# Mutating a minibinder against a Nocardioides NUDIX hydrolase

The target was a NUDIX hydrolase from Nocardioides.

Target sequence: MHRFASTTLVDPHGRLLVQERDEHPRIDPERWGFPGGGVEEGESYEQAAYRELAEETGVVLDGGLVLWGERTFFSEPCGGDDTFRLYAARTELTEVECHEGRQMVFVEPARLRTLPLTTSCALVLDDFLASDLYRELLP

Starting binder: PSLTPRDREIFAAMRREVAAAPNSRKYPLLLKYAALYPGVPNARLALAEIKRIVLAGYLEARRRRQ

The two are predicted to dock like this:
Amino acid sequence: MHRFASTTLVDPHGRLLVQERDEHPRIDPERWGFPGGGVEEGESYEQAAYRELAEETGVVLDGGLVLWGERTFFSEPCGGDDTFRLYAARTELTEVECHEGRQMVFVEPARLRTLPLTTSCALVLDDFLASDLYRELLP
Amino acid sequence: PSLTPRDREIFAAMRREVAAAPNSRKYPLLLKYAALYPGVPNARLALAEIKRIVLAGYLEARRRRQ
Repeated sequence: MHRFASTTLVDPHGRLLVQERDEHPRIDPERWGFPGGGVEEGESYEQAAYRELAEETGVVLDGGLVLWGERTFFSEPCGGDDTFRLYAARTELTEVECHEGRQMVFVEPARLRTLPLTTSCALVLDDFLASDLYRELLP
Repeated sequence: PSLTPRDREIFAAMRREVAAAPNSRKYPLLLKYAALYPGVPNARLALAEIKRIVLAGYLEARRRRQ
């Protein structure tokens, strides 16, 4: 079993922070997904969400992430179930640094739905966009 | 308005602890401190300095892994 934590930030226009993955990852190469990664030993999901956001984008939050939800799915590359948690927060930023993947950008929800998504992103995106949390994060 | 002498002392101690901690512990310390001192006037500027220390540690460690 692997545990993953991801973060999306919602900008002043309601766009979501996402990563276009490059060709190197074993899982979902060249697909679009939320910044994040594996939860490390001795680390909570929330701590991993903060850490991965900082490492991958340079954005260091000092609080404010809200857990949207959790999903479990079978991962063929890992041969077992993966548990994924998504955190979100509002941001005044409209751009961030890209420390991983091809780009790290804010994307309009309608456009994002047309992109080739990672498994985890595809699993949760519509439910997130319909959620009270997303609505509260909008300006 | 500037920080009070006590607040300056508190944030200086926090900064020293974060700087001395291993990189894996710097962010948890930042989150702990931010949760303990919400609403302190000018705390945002003091926390920003600590944030820079946290980020620098992560970026240095990432360079070493690559």

All structures and effects below were computed, and none was confirmed by experiment.

## L55H

L55H was predicted to strongly destabilize the complex relative to the starting design, the first reference. Leu55, in binder helix 3, had rested against target Gly58 and Val60, whereas the variant could not be placed reliably. Histidine was probably too polar for this patch.

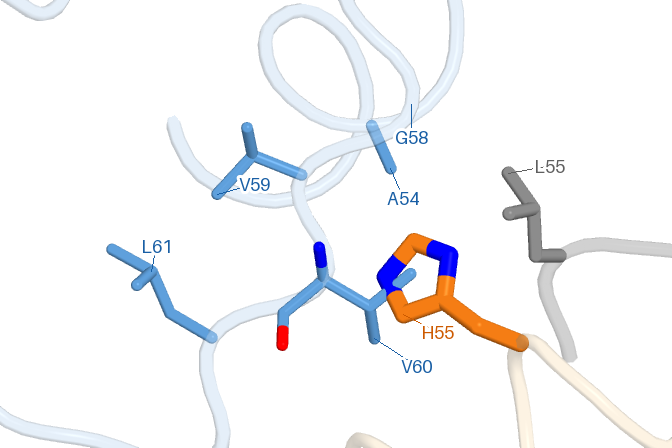
L55H overlaid on the reference pose, with the old side chain gray, the new one orange, and target residues including Gly58 and Val60 blue. Only one of the repeated predictions is pictured each time, with dashes for its possible hydrogen bonds; the text follows the consensus of the predictions, so the two can differ.

## L31Y and K51R

Together, L31Y and K51R brought a large predicted destabilization. Binder Leu31, in helix 2, had touched target Tyr50 and Asp62, while Lys51, in helix 3, lay against target Val60 and formed a salt bridge with Asp62. No dependable pose remained, so either larger side chain may have fitted poorly.

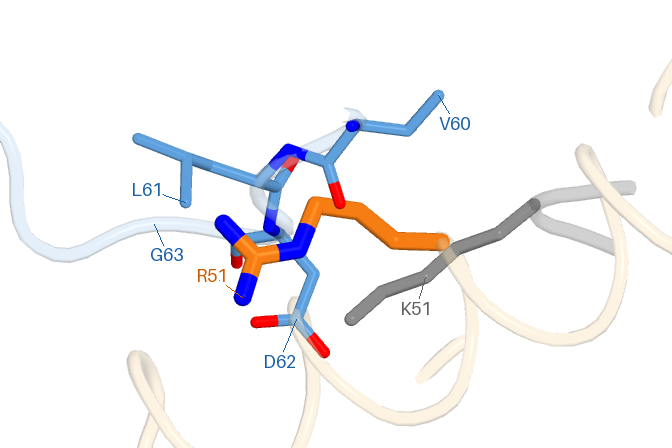
K51R overlaid on the reference pose near target Val60 and Asp62.

## Y27M

Y27M was predicted to stabilize the complex and became the reference. In binder helix 2, Tyr27 had contacted target Tyr50, Arg51, Val60 and Leu61, with a hydrogen bond to the Leu61 backbone. Methionine kept only Tyr50, so the contacts did not explain the gain.

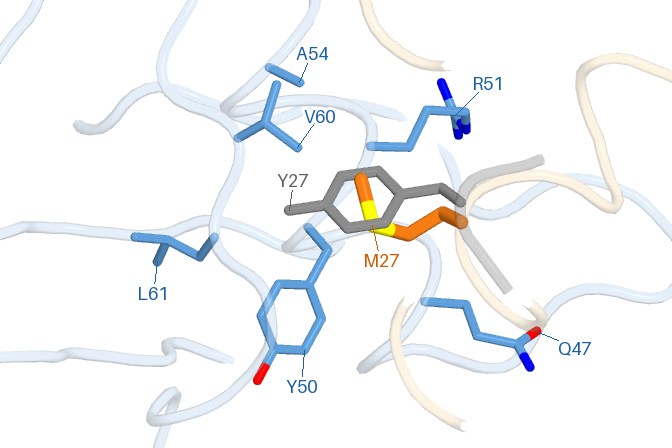
Y27M beside target Tyr50, Arg51, Val60 and Leu61.

## M27L and A34L

Pairing M27L with A34L severely destabilized the modelled complex. On binder helix 2, Met27 had met target Tyr50, and Ala34 target Asp62. The variant's placement was uncertain. Branched leucine might have fitted Tyr50 badly, or been a poor neighbor for the charged aspartate.

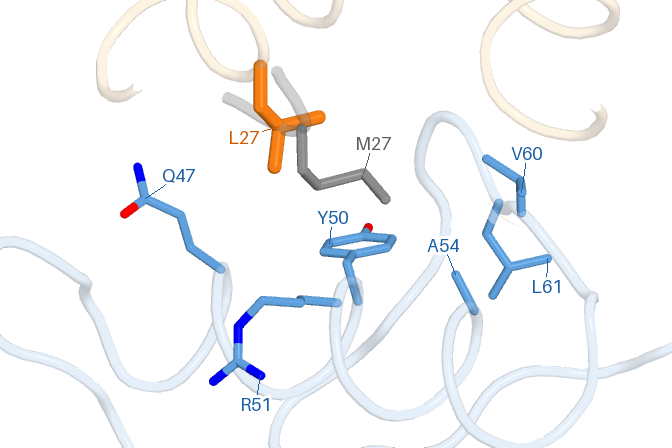
M27L superimposed on the reference near target Tyr50 and Arg51.

## N23T and A34R

N23T with A34R was predicted to stabilize the complex greatly, and both were carried forward. Binder position 23, in helix 2, had no consistent target contact before or after. Arg34 kept alanine's contact with target Asp62 and added a salt bridge to it.

Elsewhere, binder Lys51 gained a hydrogen bond to the target Val60 backbone, while binder Val54 and Leu55 picked up target Val60 and Ala54, respectively. The new charge pair was a plausible cause, although A34R was never tested alone.

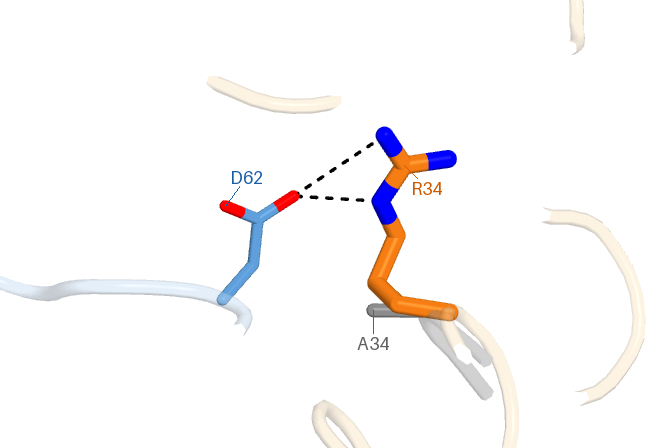
A34R beside target Asp62.

## M27D and L31Q

The prediction for M27D plus L31Q was a much less stable complex. Binder Met27 and Leu31 had both leaned on target Tyr50, with Leu31 also reaching Asp62. No credible pose emerged, perhaps because polar replacements deprived the aromatic ring of its nonpolar neighbors.

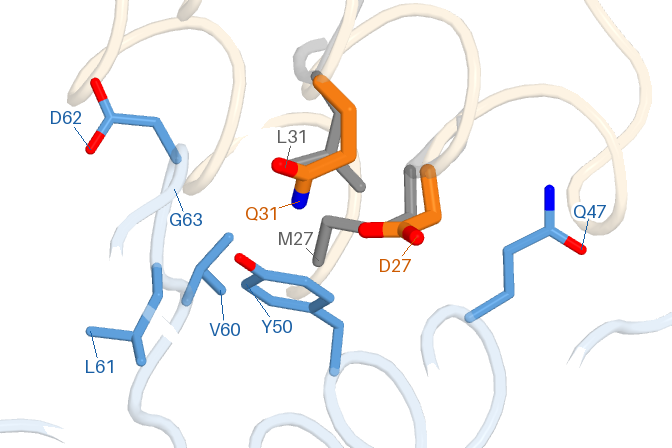
M27D and L31Q overlaid on the reference near target Tyr50 and Asp62.

## R34H and V54W

R34H and V54W sharply destabilized the predicted complex, leaving its arrangement unresolved. Histidine, shorter and mostly neutral, was unlikely to preserve binder Arg34's salt bridge to target Asp62. Tryptophan may also have crowded target Val60, where the binder's compact Val54 had sat.

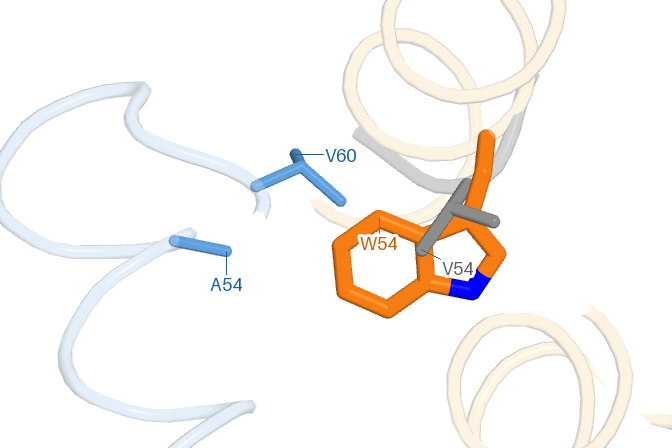
V54W superimposed on the reference beside target Ala54 and Val60.

## L31R

On its own, L31R was predicted to destabilize the complex heavily. Binder Leu31 had contacted target Tyr50 and Asp62, but arginine yielded no trustworthy pose. A nearby acid was apparently not enough to make a long, charged side chain suitable here.

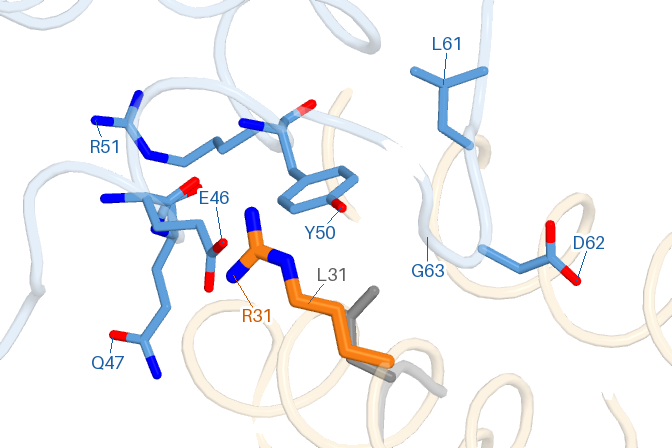
L31R laid onto the reference pose near target Tyr50 and Asp62.

## R34E and K51R

A large computed destabilization followed R34E with K51R. Binder Arg34 and Lys51 had both formed salt bridges with target Asp62, and the variant had no reliable placement. Glutamate probably repelled that aspartate, while arginine may have disturbed lysine's hydrogen bond to the target Val60 backbone.

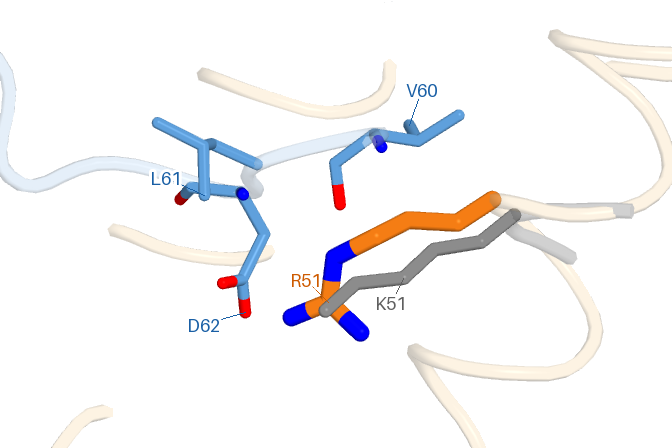
K51R overlaid on the reference beside target Val60, Leu61 and Asp62.

## L55V and L59E

Combining L55V and L59E was predicted to leave the complex far less stable. In binder helix 3, Leu55 had covered target Ala54, Gly58 and Val60, and Leu59 had touched target His99. The new contacts were uncertain, but valine may have fallen short, or glutamate been repelled by target Glu55.

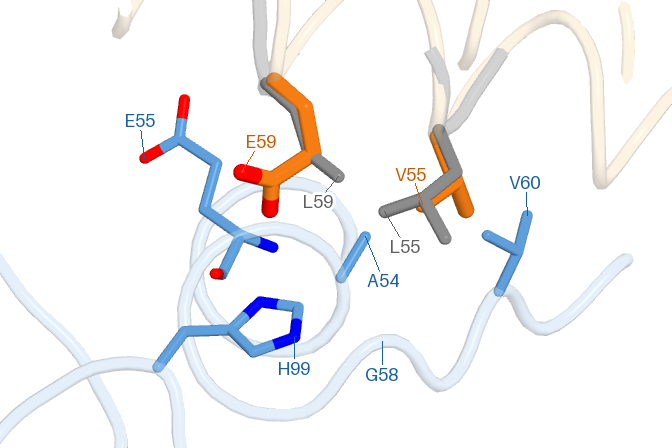
L55V and L59E on the reference pose near target Ala54, Glu55, Val60 and His99.

## M27L and R65H

M27L with R65H greatly destabilized the computed complex. Binder Met27 had rested on target Tyr50, while Arg65, late in helix 3, only grazed target Glu55. Both M27L variants lacked a convincing pose, which cast suspicion on leucine without isolating its effect.

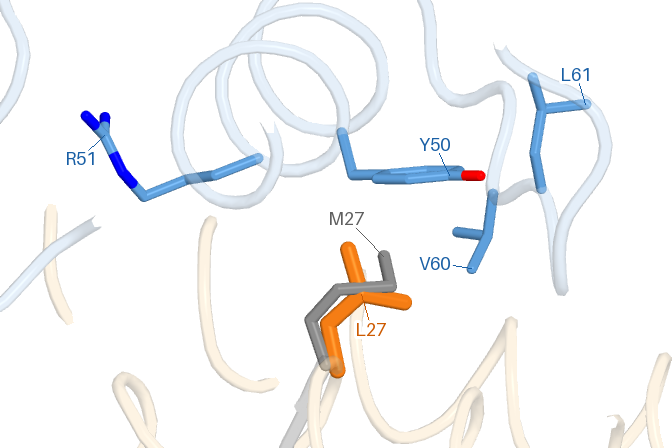
M27L overlaid on the reference near target Tyr50 and Leu61.

## A20S and L55F

The variant carrying A20S and L55F was predicted to destabilize the complex severely and could not be positioned with confidence. Ala20, in binder helix 1, had made no lasting target contact. The likelier problem was a rigid phenyl ring where binder Leu55 had fitted against target Ala54, Gly58 and Val60.

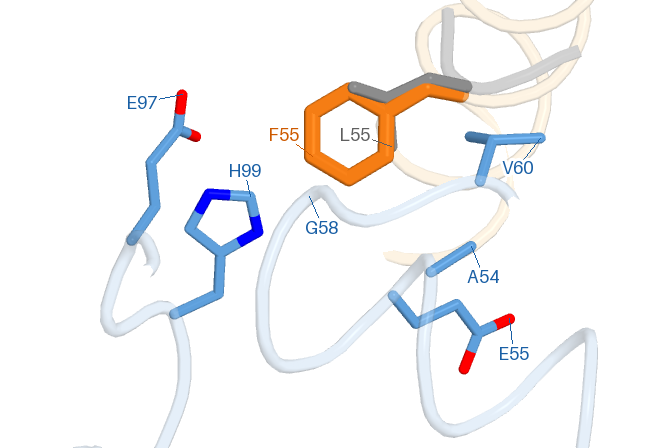
L55F superimposed on the reference near target Ala54, Gly58 and Val60.

## P28M and L55D

Predicted stability fell steeply with P28M and L55D, and no clear pose survived. Pro28, in binder helix 2, had touched target Gln47. Aspartate at binder position 55 would have put a charge against nonpolar target Ala54 and Val60, though replacing proline could also have altered the helix.

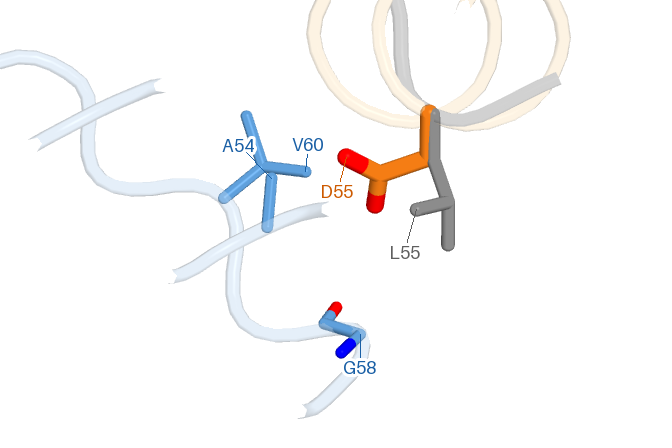
L55D laid onto the reference beside target Ala54, Gly58 and Val60.

## M27F

M27F was predicted to destabilize the complex. Phenylalanine still touched target Tyr50, but binder Pro28, Leu31 and Val54 lost target Gln47, Tyr50 and Val60, respectively. Binder Leu59 and Arg62 gained contact with target Glu55, and binder Arg65 formed a salt bridge with target Glu40. These gains apparently did not offset the lost packing.

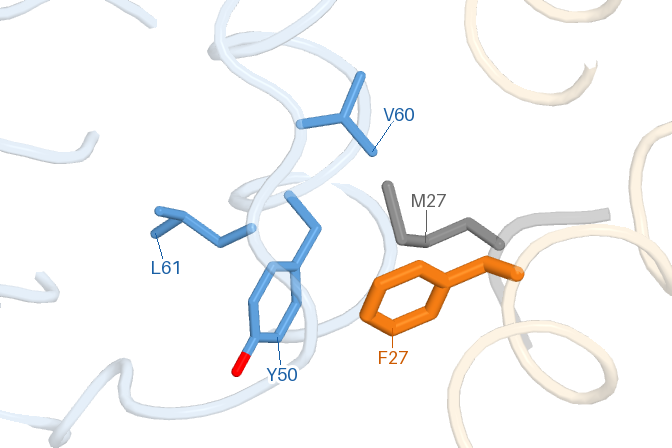
M27F beside target Tyr50, Val60 and Leu61.

## L31R and R34Q

L31R plus R34Q strongly destabilized the modelled complex, whose geometry became uncertain. Arginine in place of binder Leu31, next to target Tyr50, had already been damaging alone. Neutral glutamine also could not supply binder Arg34's salt bridge to target Asp62, but its separate cost was unknown.

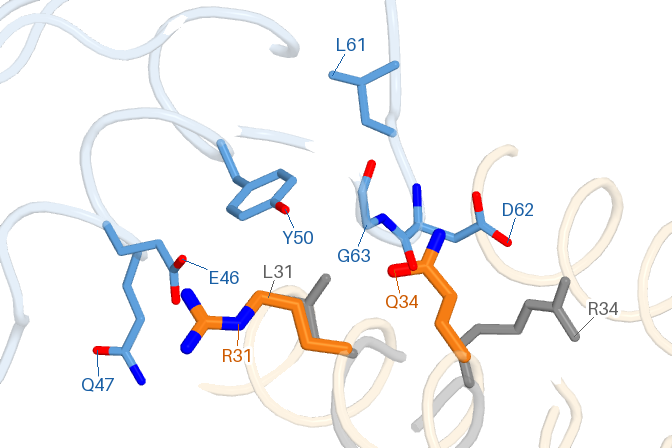
L31R and R34Q overlaid on the reference near target Tyr50 and Asp62.

## L30Y

For L30Y, the prediction was a destabilized complex. Leu30, in binder helix 2, had touched target Asp62. Tyrosine kept that contact, added a hydrogen bond to it and reached target Val60. The binder also gained a Ser24 backbone hydrogen bond to target Gln47, and packing against target Glu55.

However, binder Pro28, Leu31 and Lys51 lost their packing against target Gln47, Tyr50 and Asp62, respectively, which may have outweighed the additions.

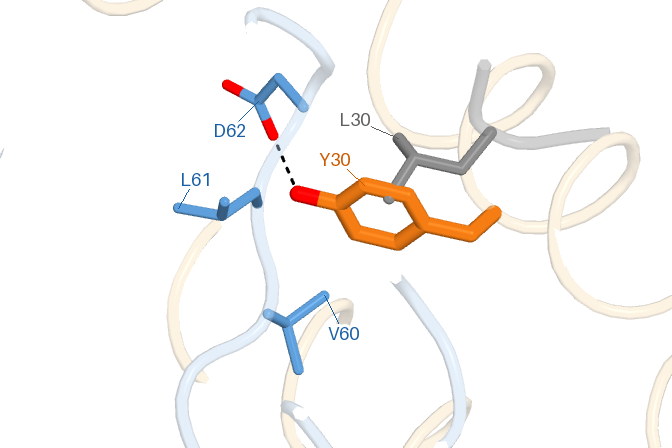
L30Y beside target Val60, Leu61 and Asp62.

## L47V and R62I

L47V and R62I, both in binder helix 3, were predicted to destabilize the complex greatly. Leu47 had touched target Asp62, and binder Arg62 had hydrogen-bonded to the backbones of target Glu55 and His99. The variant gave no reliable pose, possibly because valine lacked the reach or isoleucine's side chain could not donate those bonds.

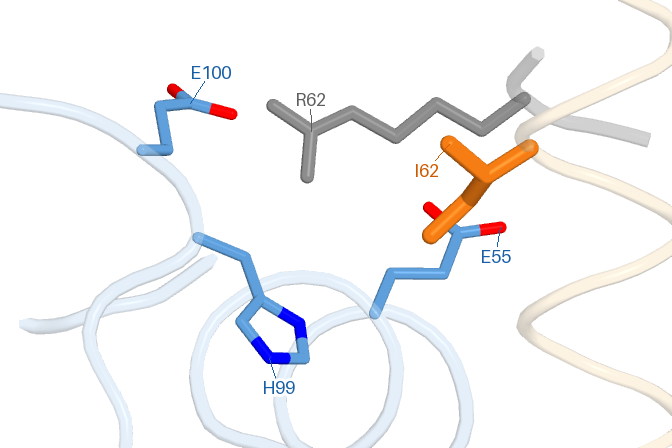
R62I superimposed on the reference near target Glu55, His99 and Glu100.

## K26I and M27Y

K26I with M27Y was predicted to stabilize the complex and became the reference. Binder position 26, in helix 2, made no persistent target contact as either residue, and the restored Tyr27 touched target Tyr50 as methionine had.

Binder Thr23 gained target Glu40 and Arg51, and binder Ser24 gained target Gly42, while binder Pro28 and Leu31 lost their contacts. Helix 2 may have settled differently. Since methionine had earlier beaten tyrosine, either K26I supplied the benefit or the preference at position 27 depended on the surrounding sequence.

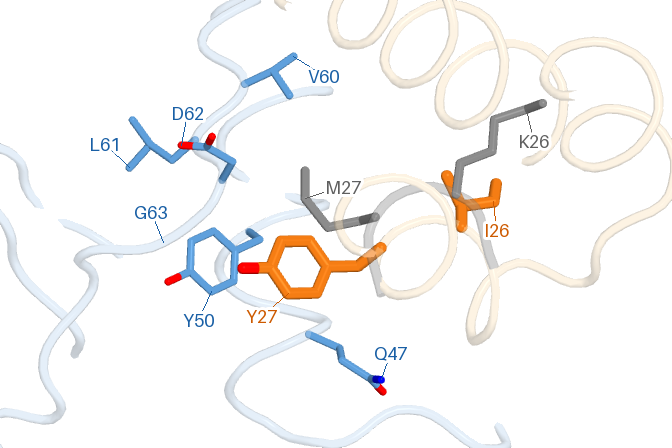
K26I and M27Y with target Gln47, Tyr50, Val60 and Leu61.

## The resulting design and what the predictions favored

That variant was the best overall. It differed from the start by N23T, K26I and A34R, and was predicted to form a far more stable complex with a confidently modelled interface.

Final binder: PSLTPRDREIFAAMRREVAAAPTSRIYPLLLKYRALYPGVPNARLALAEIKRIVLAGYLEARRRRQ

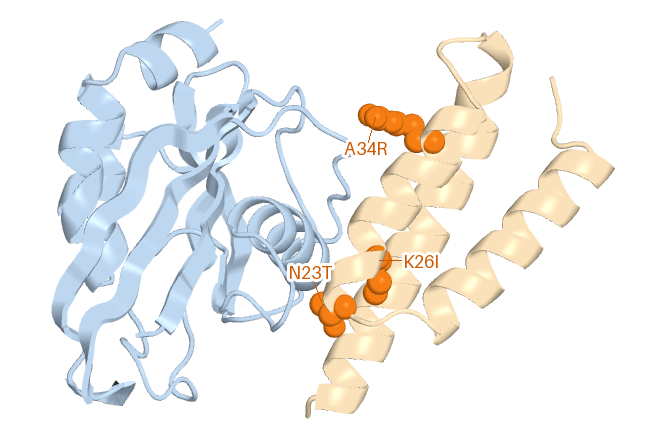
The final complex, with the target pale blue, the binder pale orange and the side chains changed by N23T, K26I and A34R as orange spheres.

On binder helix 2, the predictions favored arginine at 34 to pair with target Asp62, and leucine at 30 beside it. Methionine or tyrosine at 27 suited target Tyr50, depending on context, while the binder's small Thr23 and Ser24 met the target loop around Glu40 to Glu43.

On helix 3, the favored design kept Lys51 hydrogen-bonded to the target Val60 backbone. Its hydrophobic Val54 and Leu55 and aromatic Tyr58 covered the patch around target Ala54, Gly58 and Val60. Binder Leu59, Arg62 and Arg65 met target Glu55, with Arg65 forming salt bridges to both Glu55 and Glu40.

The predictions argued most directly against binder His55, Arg31, Phe27 and Tyr30, each tested alone. Paired mutations also suggested avoiding a neutral or acidic residue at 34, arginine at 51, leucine or aspartate at 27, and changes in size or charge at 54 and 55.